# Binder notes: the F81 loop of RlpA

The most distinctive residue of this site is a phenylalanine in a surface loop, flanked by a proline and a glycine and followed by two aspartates. Around it lie several tyrosines, so the site is nonpolar and aromatic in the middle and acidic at its edges. It belongs to RlpA, a probable endolytic peptidoglycan transglycosylase from Actinomycetota; enzymes of this family cut the glycan strands of the bacterial cell wall. The sequence used may be one domain of the protein.

Target sequence: MGLVLALTVASAALAHHRVLRGRAYYYSSQYVGQTMACGGRYQHDKMVAAHRTLPCGTRLRVKNVRNGRRVTVTVKDRGPFGDDDFILDLSRGAAKKLRFVRAGTARVRAVVLHN

Starting binder, a 65-residue minibinder: MEKIYAELKNGERIEISEKDYEDIKEILKDPLVSAGIISGRYYLIKLSDGEVVHLQMRNVKKLVR

Predicted structure:
Amino acid sequence: MGLVLALTVASAALAHHRVLRGRAYYYSSQYVGQTMACGGRYQHDKMVAAHRTLPCGTRLRVKNVRNGRRVTVTVKDRGPFGDDDFILDLSRGAAKKLRFVRAGTARVRAVVLHN
Amino acid sequence: MEKIYAELKNGERIEISEKDYEDIKEILKDPLVSAGIISGRYYLIKLSDGEVVHLQMRNVKKLVR
């Protein structure tokens, strides 16, 4: 007599996703029209990001930790460099959706989406 | 012994660390970066006074050590 309960721990939506944590800046207007490393010209209203090593075209779900707001962006550029706590530069439009333009930076959590 | 600098195209020099030198040298190996064709790239420099400079890679003329 023995009941074997198979306790299945349903690992959440992160079982196969890479999660990134750090701080983000956003592009200033001086970059408008300049060529991004992955091709195309930067415009504020495009949902794009820079990352040091993620492949061009990688999609990220980016959450502002302070306010819980989220946006999806595509990696189209390289950087930021020089301070490893800064993991992303976001387009100004993405930063507006995340509500951190006035603050200048935000602590973020980014989930790498399948691409 | 000798201090390390990034010399800008306008003639200014910014003192940089050994780590900054090595990182910037690697970034500048890409000729599209060194020619200024790829935009949106910068390197964060922490100055000795604690200020942070966003060094625009297309403005770097050479590294000096």

All structures and binding outcomes on this page are computed estimates based on modelled interfaces, and none has been measured.

## The F81 loop and its surroundings

The phenylalanine is F81 of the target. In the starting model, binder strand 3 runs beside it: binder Y43 packs on target F81 and G82, while L44 packs on Y25, G82 and D83 and pairs backbone to backbone with F81. Binder I27, on helix 1, also rests on F81. In the loop before strand 3, binder Y42 packs on target P80 and D89 and hydrogen-bonds to D89. On the other side, binder H54 packs on target Y25, and Q56 hydrogen-bonds to Y31.

## Strand 3, its leading loop and position 56

The first mutant carries S39H, in the loop before strand 3, and Y43F, on the strand. It is predicted to bind worse, and the parent stays. In the parent, S39 makes only slight contact with target Q34 and T35, while Y43 lies against F81 and G82. The mutant's modelled placement is too uncertain to show new contacts. Histidine is much bulkier than serine and may crowd the loop, but the two substitutions cannot be separated.

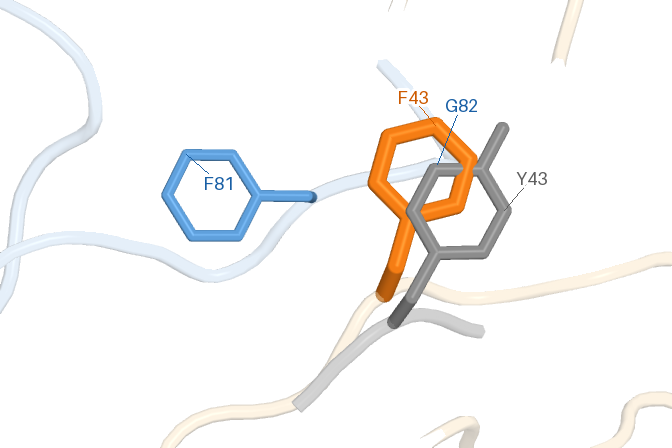
Close-up of Y43F near target residues F81 and G82, with the old side chain in gray, the new one in orange and the target's residues in blue. Here and below, any dashes link polar atoms that lie close in one sampled model; only those that persist from model to model count as bonds in the text.

The next mutant has one substitution, Q56N, in the loop after strand 4. Predicted binding is weaker, so the parent is kept. Q56 hydrogen-bonds to target Y31; no reliable arrangement is available for N56. Asparagine carries the same amide on a shorter side chain, which may not reach as well from this version of the binder.

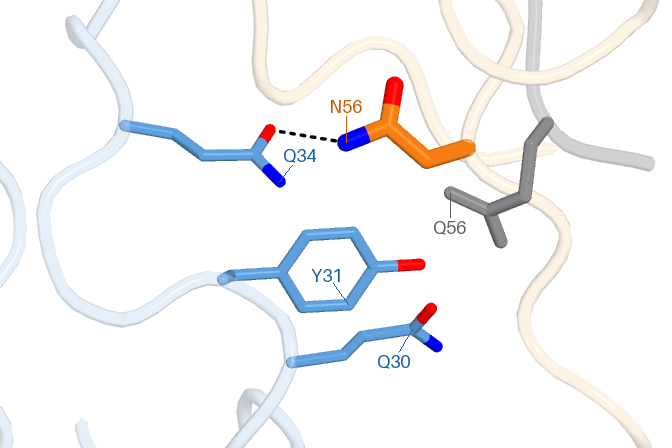
Close-up of Q56N with target residues Q30, Y31 and Q34.

K46A changes a lysine on strand 3. By the computed score the mutant is inferior, and the parent stands. K46 only grazes target D83, and the model gives no dependable contacts for A46. Alanine removes a positive charge close to an acidic residue, a plausible cost even where contact is light.

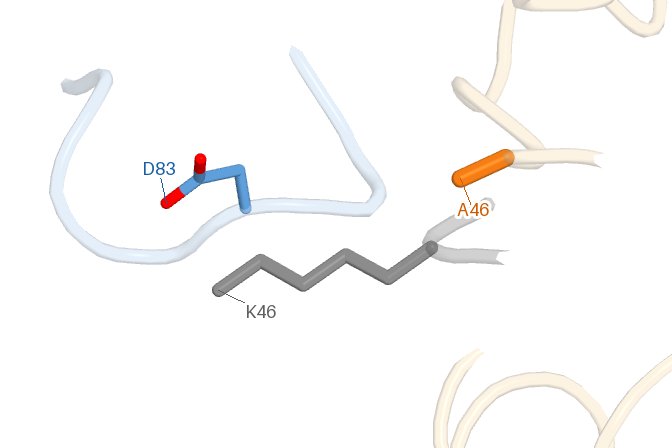
Close-up of K46A beside target residue D83.

R41Y, in the loop, is combined with L44V, on strand 3. The modelled interface deteriorates, and the parent is retained. R41 lightly touches target R78, whereas L44 packs on Y25, G82 and D83 and pairs with F81 through the backbone. The mutant's pose is not trustworthy enough to compare. Valine is smaller than leucine and probably covers less of the nonpolar surface, though R41Y may share the blame.

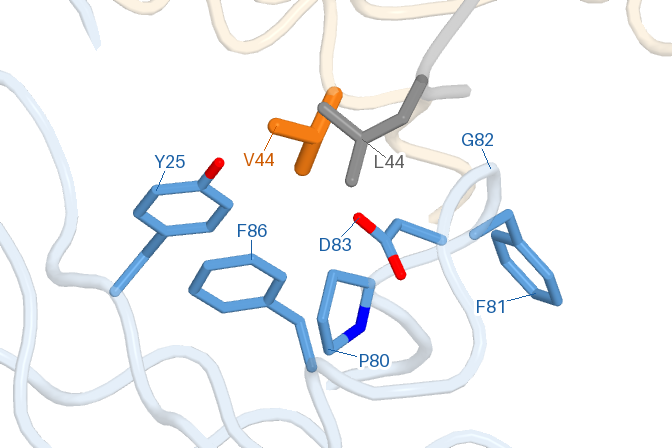
Close-up of L44V with target residues Y25, P80, F81, G82, D83 and F86.

Y42P and Q56N come together, both in loops. This mutant is predicted to bind better and becomes the new parent. Y42 gives up its hydrogen bond to target D89, but P42 packs on Y27, Y31, A50 and D89 and pairs with F81 through the backbone. N56 now hydrogen-bonds to the backbone of Q30 and to Q34, and packs on Q30 and Y31. Elsewhere, binder K19 gains a hydrogen bond to the backbone of G82, G40 pairs with the backbone of T35, and L44 exchanges G82 for P80. Proline's compact, nonpolar ring seems to suit this surface. Q56N alone was worse, so its place in the gain appears to depend on P42; Y42P has not been tested alone.

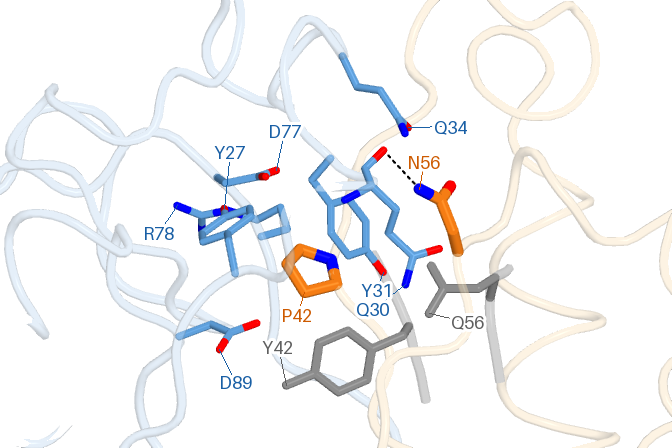
Close-up of Y42P and Q56N with target residues Y27, Q30, Y31, Q34, D77, R78 and D89.

## The Q34 edge and the inner strands

R58K swaps one positively charged residue for another in the loop near the binder's C-terminus. Predicted binding is much weaker, and the parent does not change. R58 packs on target Q34; where K58 would settle is unclear. Charge is conserved, and the contacts do not explain so large a drop.

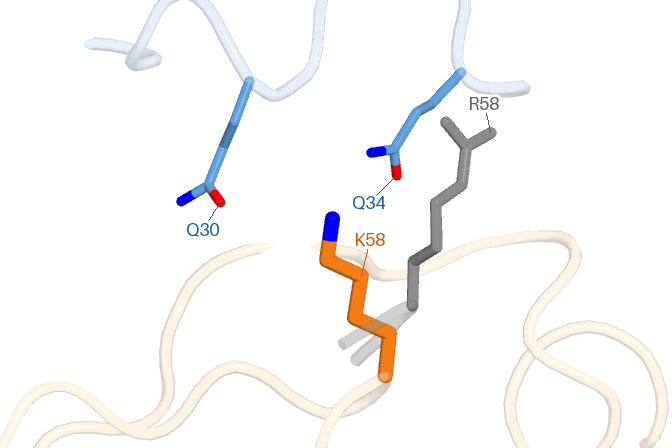
Close-up of R58K with target residues Q30 and Q34.

L47Q on strand 3 is paired with V52I on strand 4. The mutant is far inferior by the score, leaving the parent in place. L47 has no steady contact with the target, while V52 uses its backbone to hydrogen-bond to Y25. No firm pose emerges for the mutant. One possibility is that polar glutamine disturbs the binder itself at a position where leucine is nonpolar, but the pair does not isolate this.

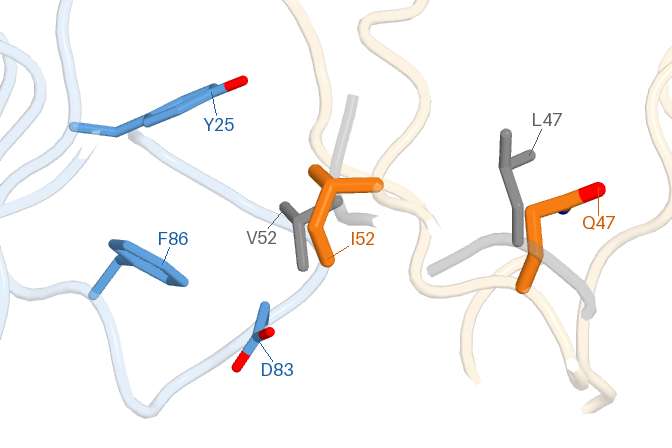
Close-up of V52I and L47Q, with the variant laid onto the earlier design's pose, and target residues Y25, D83 and F86.

## Helix 1 and the R78 side of the loop

D23E, on helix 1, is joined by R41P, in the loop before strand 3. The modelled interface improves greatly, and this mutant is the new parent. D23 merely brushed target G82; E23 hydrogen-bonds to its backbone. R41 had loose contacts with several residues, whereas P41 packs on R78 and F81. Binder S39 also gains packing on Q34, and V52 on F86. In exchange, I27 leaves F81, I38 leaves A37, and G40 loses its backbone pairing with T35. Glutamate's longer side chain probably helps it reach G82, but neither substitution can claim the gain alone.

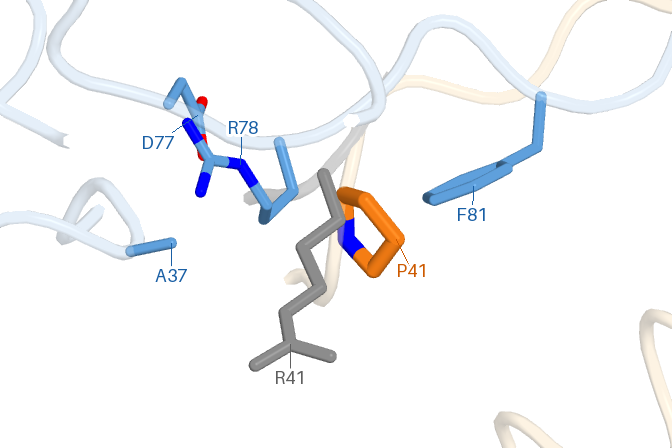
Close-up of R41P with target residues A37, D77, R78 and F81.

## Backbone pairing with F81

P42Y restores the starting tyrosine and is combined with Y43R. The mutant is predicted to bind much worse, and the parent remains. Here P42 packs on target Y27, A50 and P80 and pairs with the backbone of F81, while Y43 lies on F81 and G82. The model offers no credible replacement contacts. Arginine puts a charge where an aromatic ring met phenylalanine, a likely penalty, although P42Y may contribute.

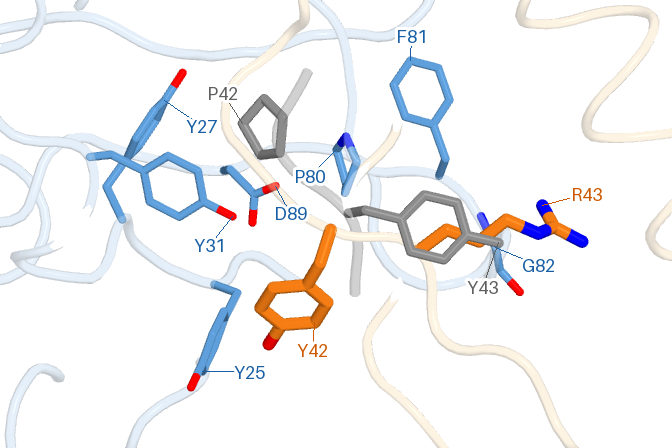
Close-up of P42Y and Y43R with target residues Y25, Y27, Y31, P80, F81, G82 and D89.

L44V returns, this time with N56P. Predicted binding falls sharply; the parent is unchanged. L44 now packs on target Y25, P80 and F86 while pairing with F81, and N56 hydrogen-bonds to the backbone of Q30 and packs on Q30 and Y31. The mutant's position cannot be read with confidence. Proline has no side-chain amide to replace asparagine's hydrogen bond, but the shares of the two substitutions remain unknown.

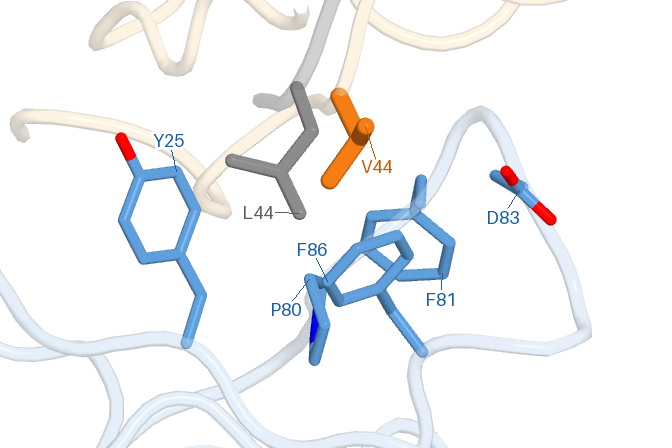
Close-up of L44V with target residues Y25, P80, F81, D83 and F86.

## The tyrosine cluster and strand 4

E23Y on helix 1 accompanies H54W on strand 4. By the computed score this mutant is far inferior, and the parent is kept. E23 hydrogen-bonds to the backbone of target G82; H54 packs on Y25, Y27 and Y31 and hydrogen-bonds to D89. Nothing definite can be said about the new side chains' contacts. Tryptophan is much larger than histidine and may not fit among the tyrosines, though losing E23 could matter as much.

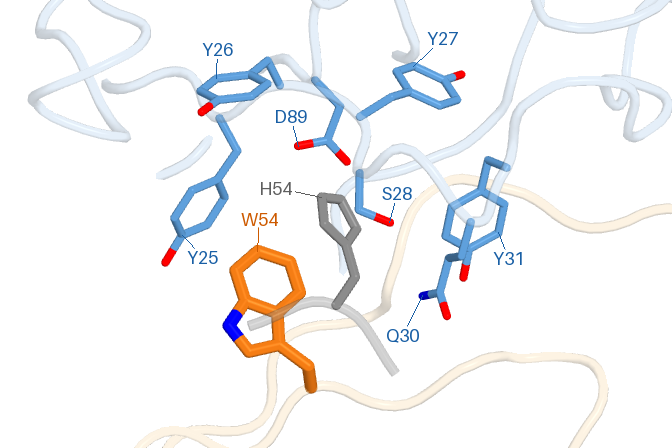
Close-up of H54W with target residues Y25, Y26, Y27, S28, Q30, Y31 and D89.

V52I is now tried alone, on strand 4. Predicted binding is essentially unchanged, and the parent is not replaced. Isoleucine keeps the backbone hydrogen bond to target Y25 and the packing on F86, and adds packing on Y25. The extra carbon seems tolerated without a clear benefit.

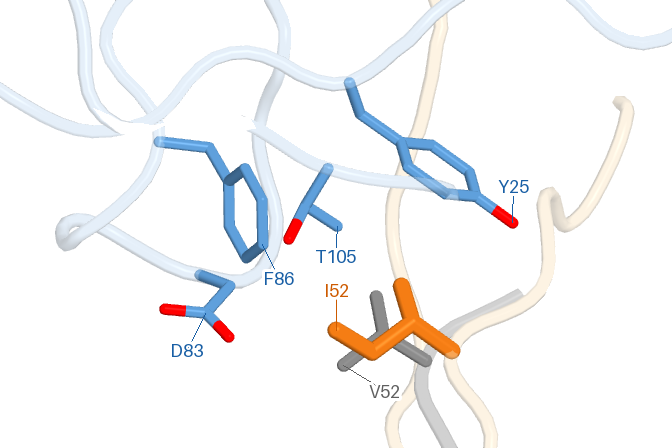
Close-up of V52I with target residues Y25, D83, F86 and T105.

## The 38–42 loop and position 58

P42A is a single substitution in the loop. The modelled interface becomes much worse, so the parent stays. A42 keeps the backbone pairing with target F81, adds one with R78 and still packs on P80, but loses Y27 and A50. Backbone pairing alone therefore does not appear sufficient; alanine probably offers too little nonpolar surface.

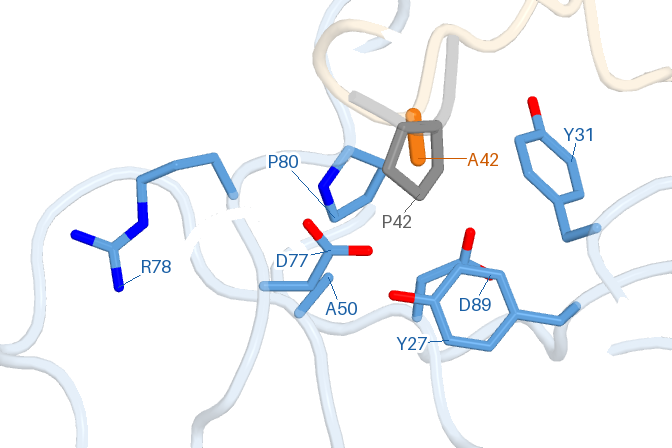
Close-up of P42A with target residues Y27, Y31, A50, D77, R78, P80 and D89.

S39N, also alone, is predicted to bind worse, and the parent holds. S39 packs on target Y31 and Q34 and hydrogen-bonds to Q34. N39 keeps both contacts with Q34 but loses Y31, and binder R58 no longer packs on Q34. The larger asparagine may fit less neatly here.

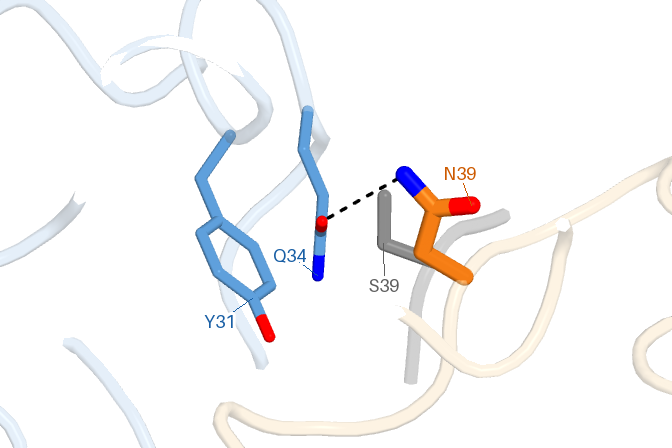
Close-up of S39N with target residues Y31 and Q34.

R58K is tested again, now beside E23 and P41. The mutant is superior by the computed score and becomes the parent. R58 hydrogen-bonds to target Q34 and packs on it; K58 hardly meets it. The contacts do not account for the gain, nor for the reversal from the earlier background.

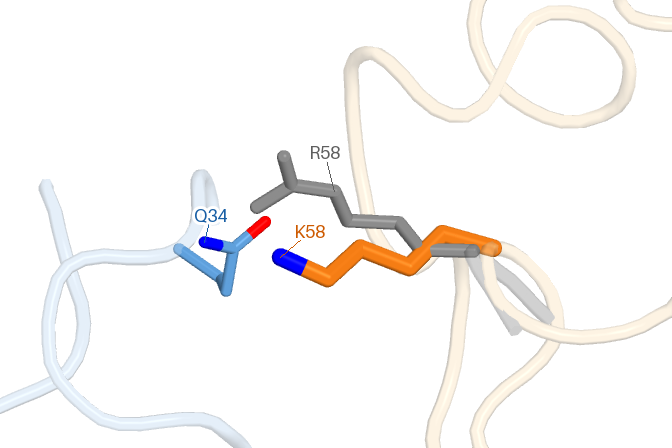
Close-up of R58K with target residue Q34.

P42K in the loop comes with K46N on strand 3. Predicted binding is far weaker, and the parent is retained. P42 packs on target Y27 and P80 and pairs with F81. K42 instead forms a salt bridge with D89, packs on Y25 and D89, pairs with the backbone of Y26 and uses its own backbone to hydrogen-bond to S28. N46 has no steady contact in place of K46's light touch on D83, and binder S39 stops packing on Q34. The new salt bridge apparently does not repay the lost nonpolar contacts, although K46N may add to the damage.

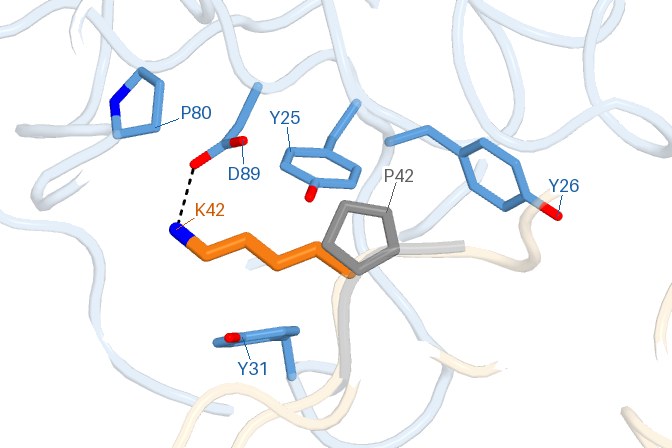
Close-up of P42K, with the old binder laid onto the new pose, and target residues Y25, Y26, Y31, P80 and D89.

L44A on strand 3 is paired with N56H in the loop. This mutant is predicted to bind much worse, and the parent continues. L44 packs on target Y25, P80 and F86 and pairs with F81, while N56 packs on Q30 and Y31. The replacement contacts are unresolved. Alanine leaves little side chain to cover the nonpolar patch, but N56H prevents a clean assignment.

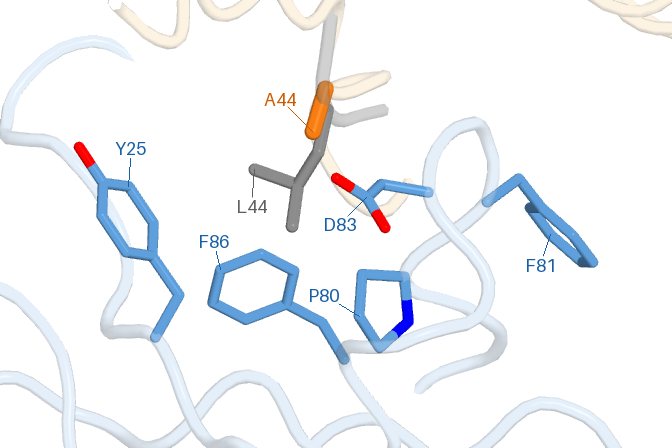
Close-up of L44A, with the variant laid onto the earlier design's pose, and target residues Y25, P80, F81, D83 and F86.

P42D and N59A change two loop positions. The modelled interface deteriorates severely, and the parent stays. P42 packs on target Y27 and P80 and pairs with F81; N59 hydrogen-bonds to Q30. The mutant has no dependable pose. Aspartate brings a negative charge toward a site that includes D89, which may repel it, while N59A removes a hydrogen-bonding side chain.

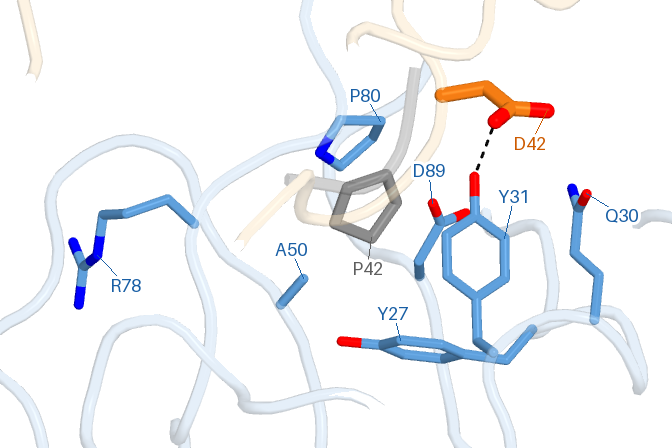
Close-up of P42D with target residues Y27, Q30, Y31, A50, R78, P80 and D89.

I38P changes a loop residue on its own. Predicted binding is much weaker, and the parent is not displaced. I38 only lightly touches target Q34 and T35, whereas P38 packs on Y31 and hydrogen-bonds to it through the backbone. The binder adopts a different pose, so the local gain does not describe the whole change. Proline's restricted backbone may be what this loop cannot accommodate.

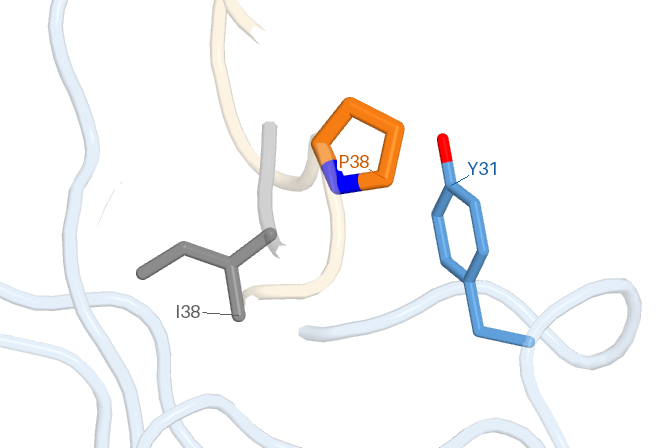
Close-up of I38P, with the old binder laid onto the new pose, and target residue Y31.

## The final complex

The overall best is the mutant that gained K58 beside E23, P41, P42 and N56. It is predicted to bind far better than the starting design, and its modelled interface is confident.

Final binder: MEKIYAELKNGERIEISEKDYEEIKEILKDPLVSAGIISGPPYLIKLSDGEVVHLNMKNVKKLVR

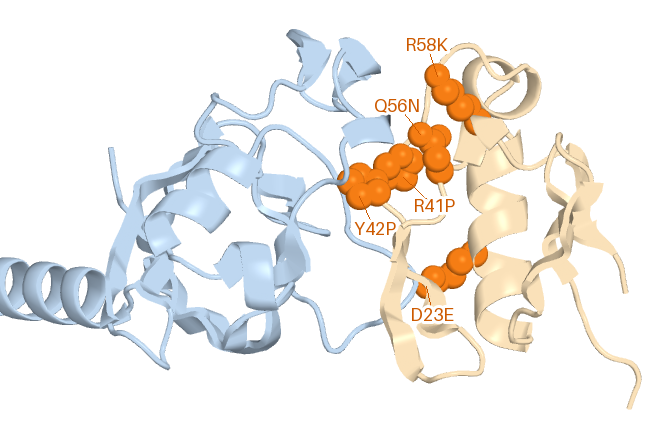
The whole final complex, with the target in pale blue, the binder in pale orange and the side chains that differ from the start as orange spheres.

## What this target wants from a binder

The predictions favor a compact, nonpolar loop and strand against the target's F81 loop. Binder P42 is the best-supported position: alanine alone is much worse, and tyrosine, lysine and aspartate all fail in pairs. Beside it, P41 packs on R78 and F81, though its benefit arrived together with E23. Y43 and L44 carry the strand contact. An aromatic residue at 43 and a full-sized leucine at 44 look preferable, but every substitution there was tested with another.

Around this core, the predictions favor polar side chains of fitting size. In the final model E23 hydrogen-bonds to the backbone of G82, K19 forms a salt bridge with D84, and H54 sits among the tyrosines while hydrogen-bonding to D89. N56 suits the Q30 and Y31 side once P42 is present, S39 is preferred to asparagine, and N59 hydrogen-bonds to Q30. Keeping a lysine at 46, near D83, also seems prudent.

Valine and isoleucine are about equal at 52. Position 58 depends on its background, so lysine there is not a general rule. The predictions advise against proline at 38, a charge at 42, and trading nonpolar contact with the F81 loop for a single new salt bridge.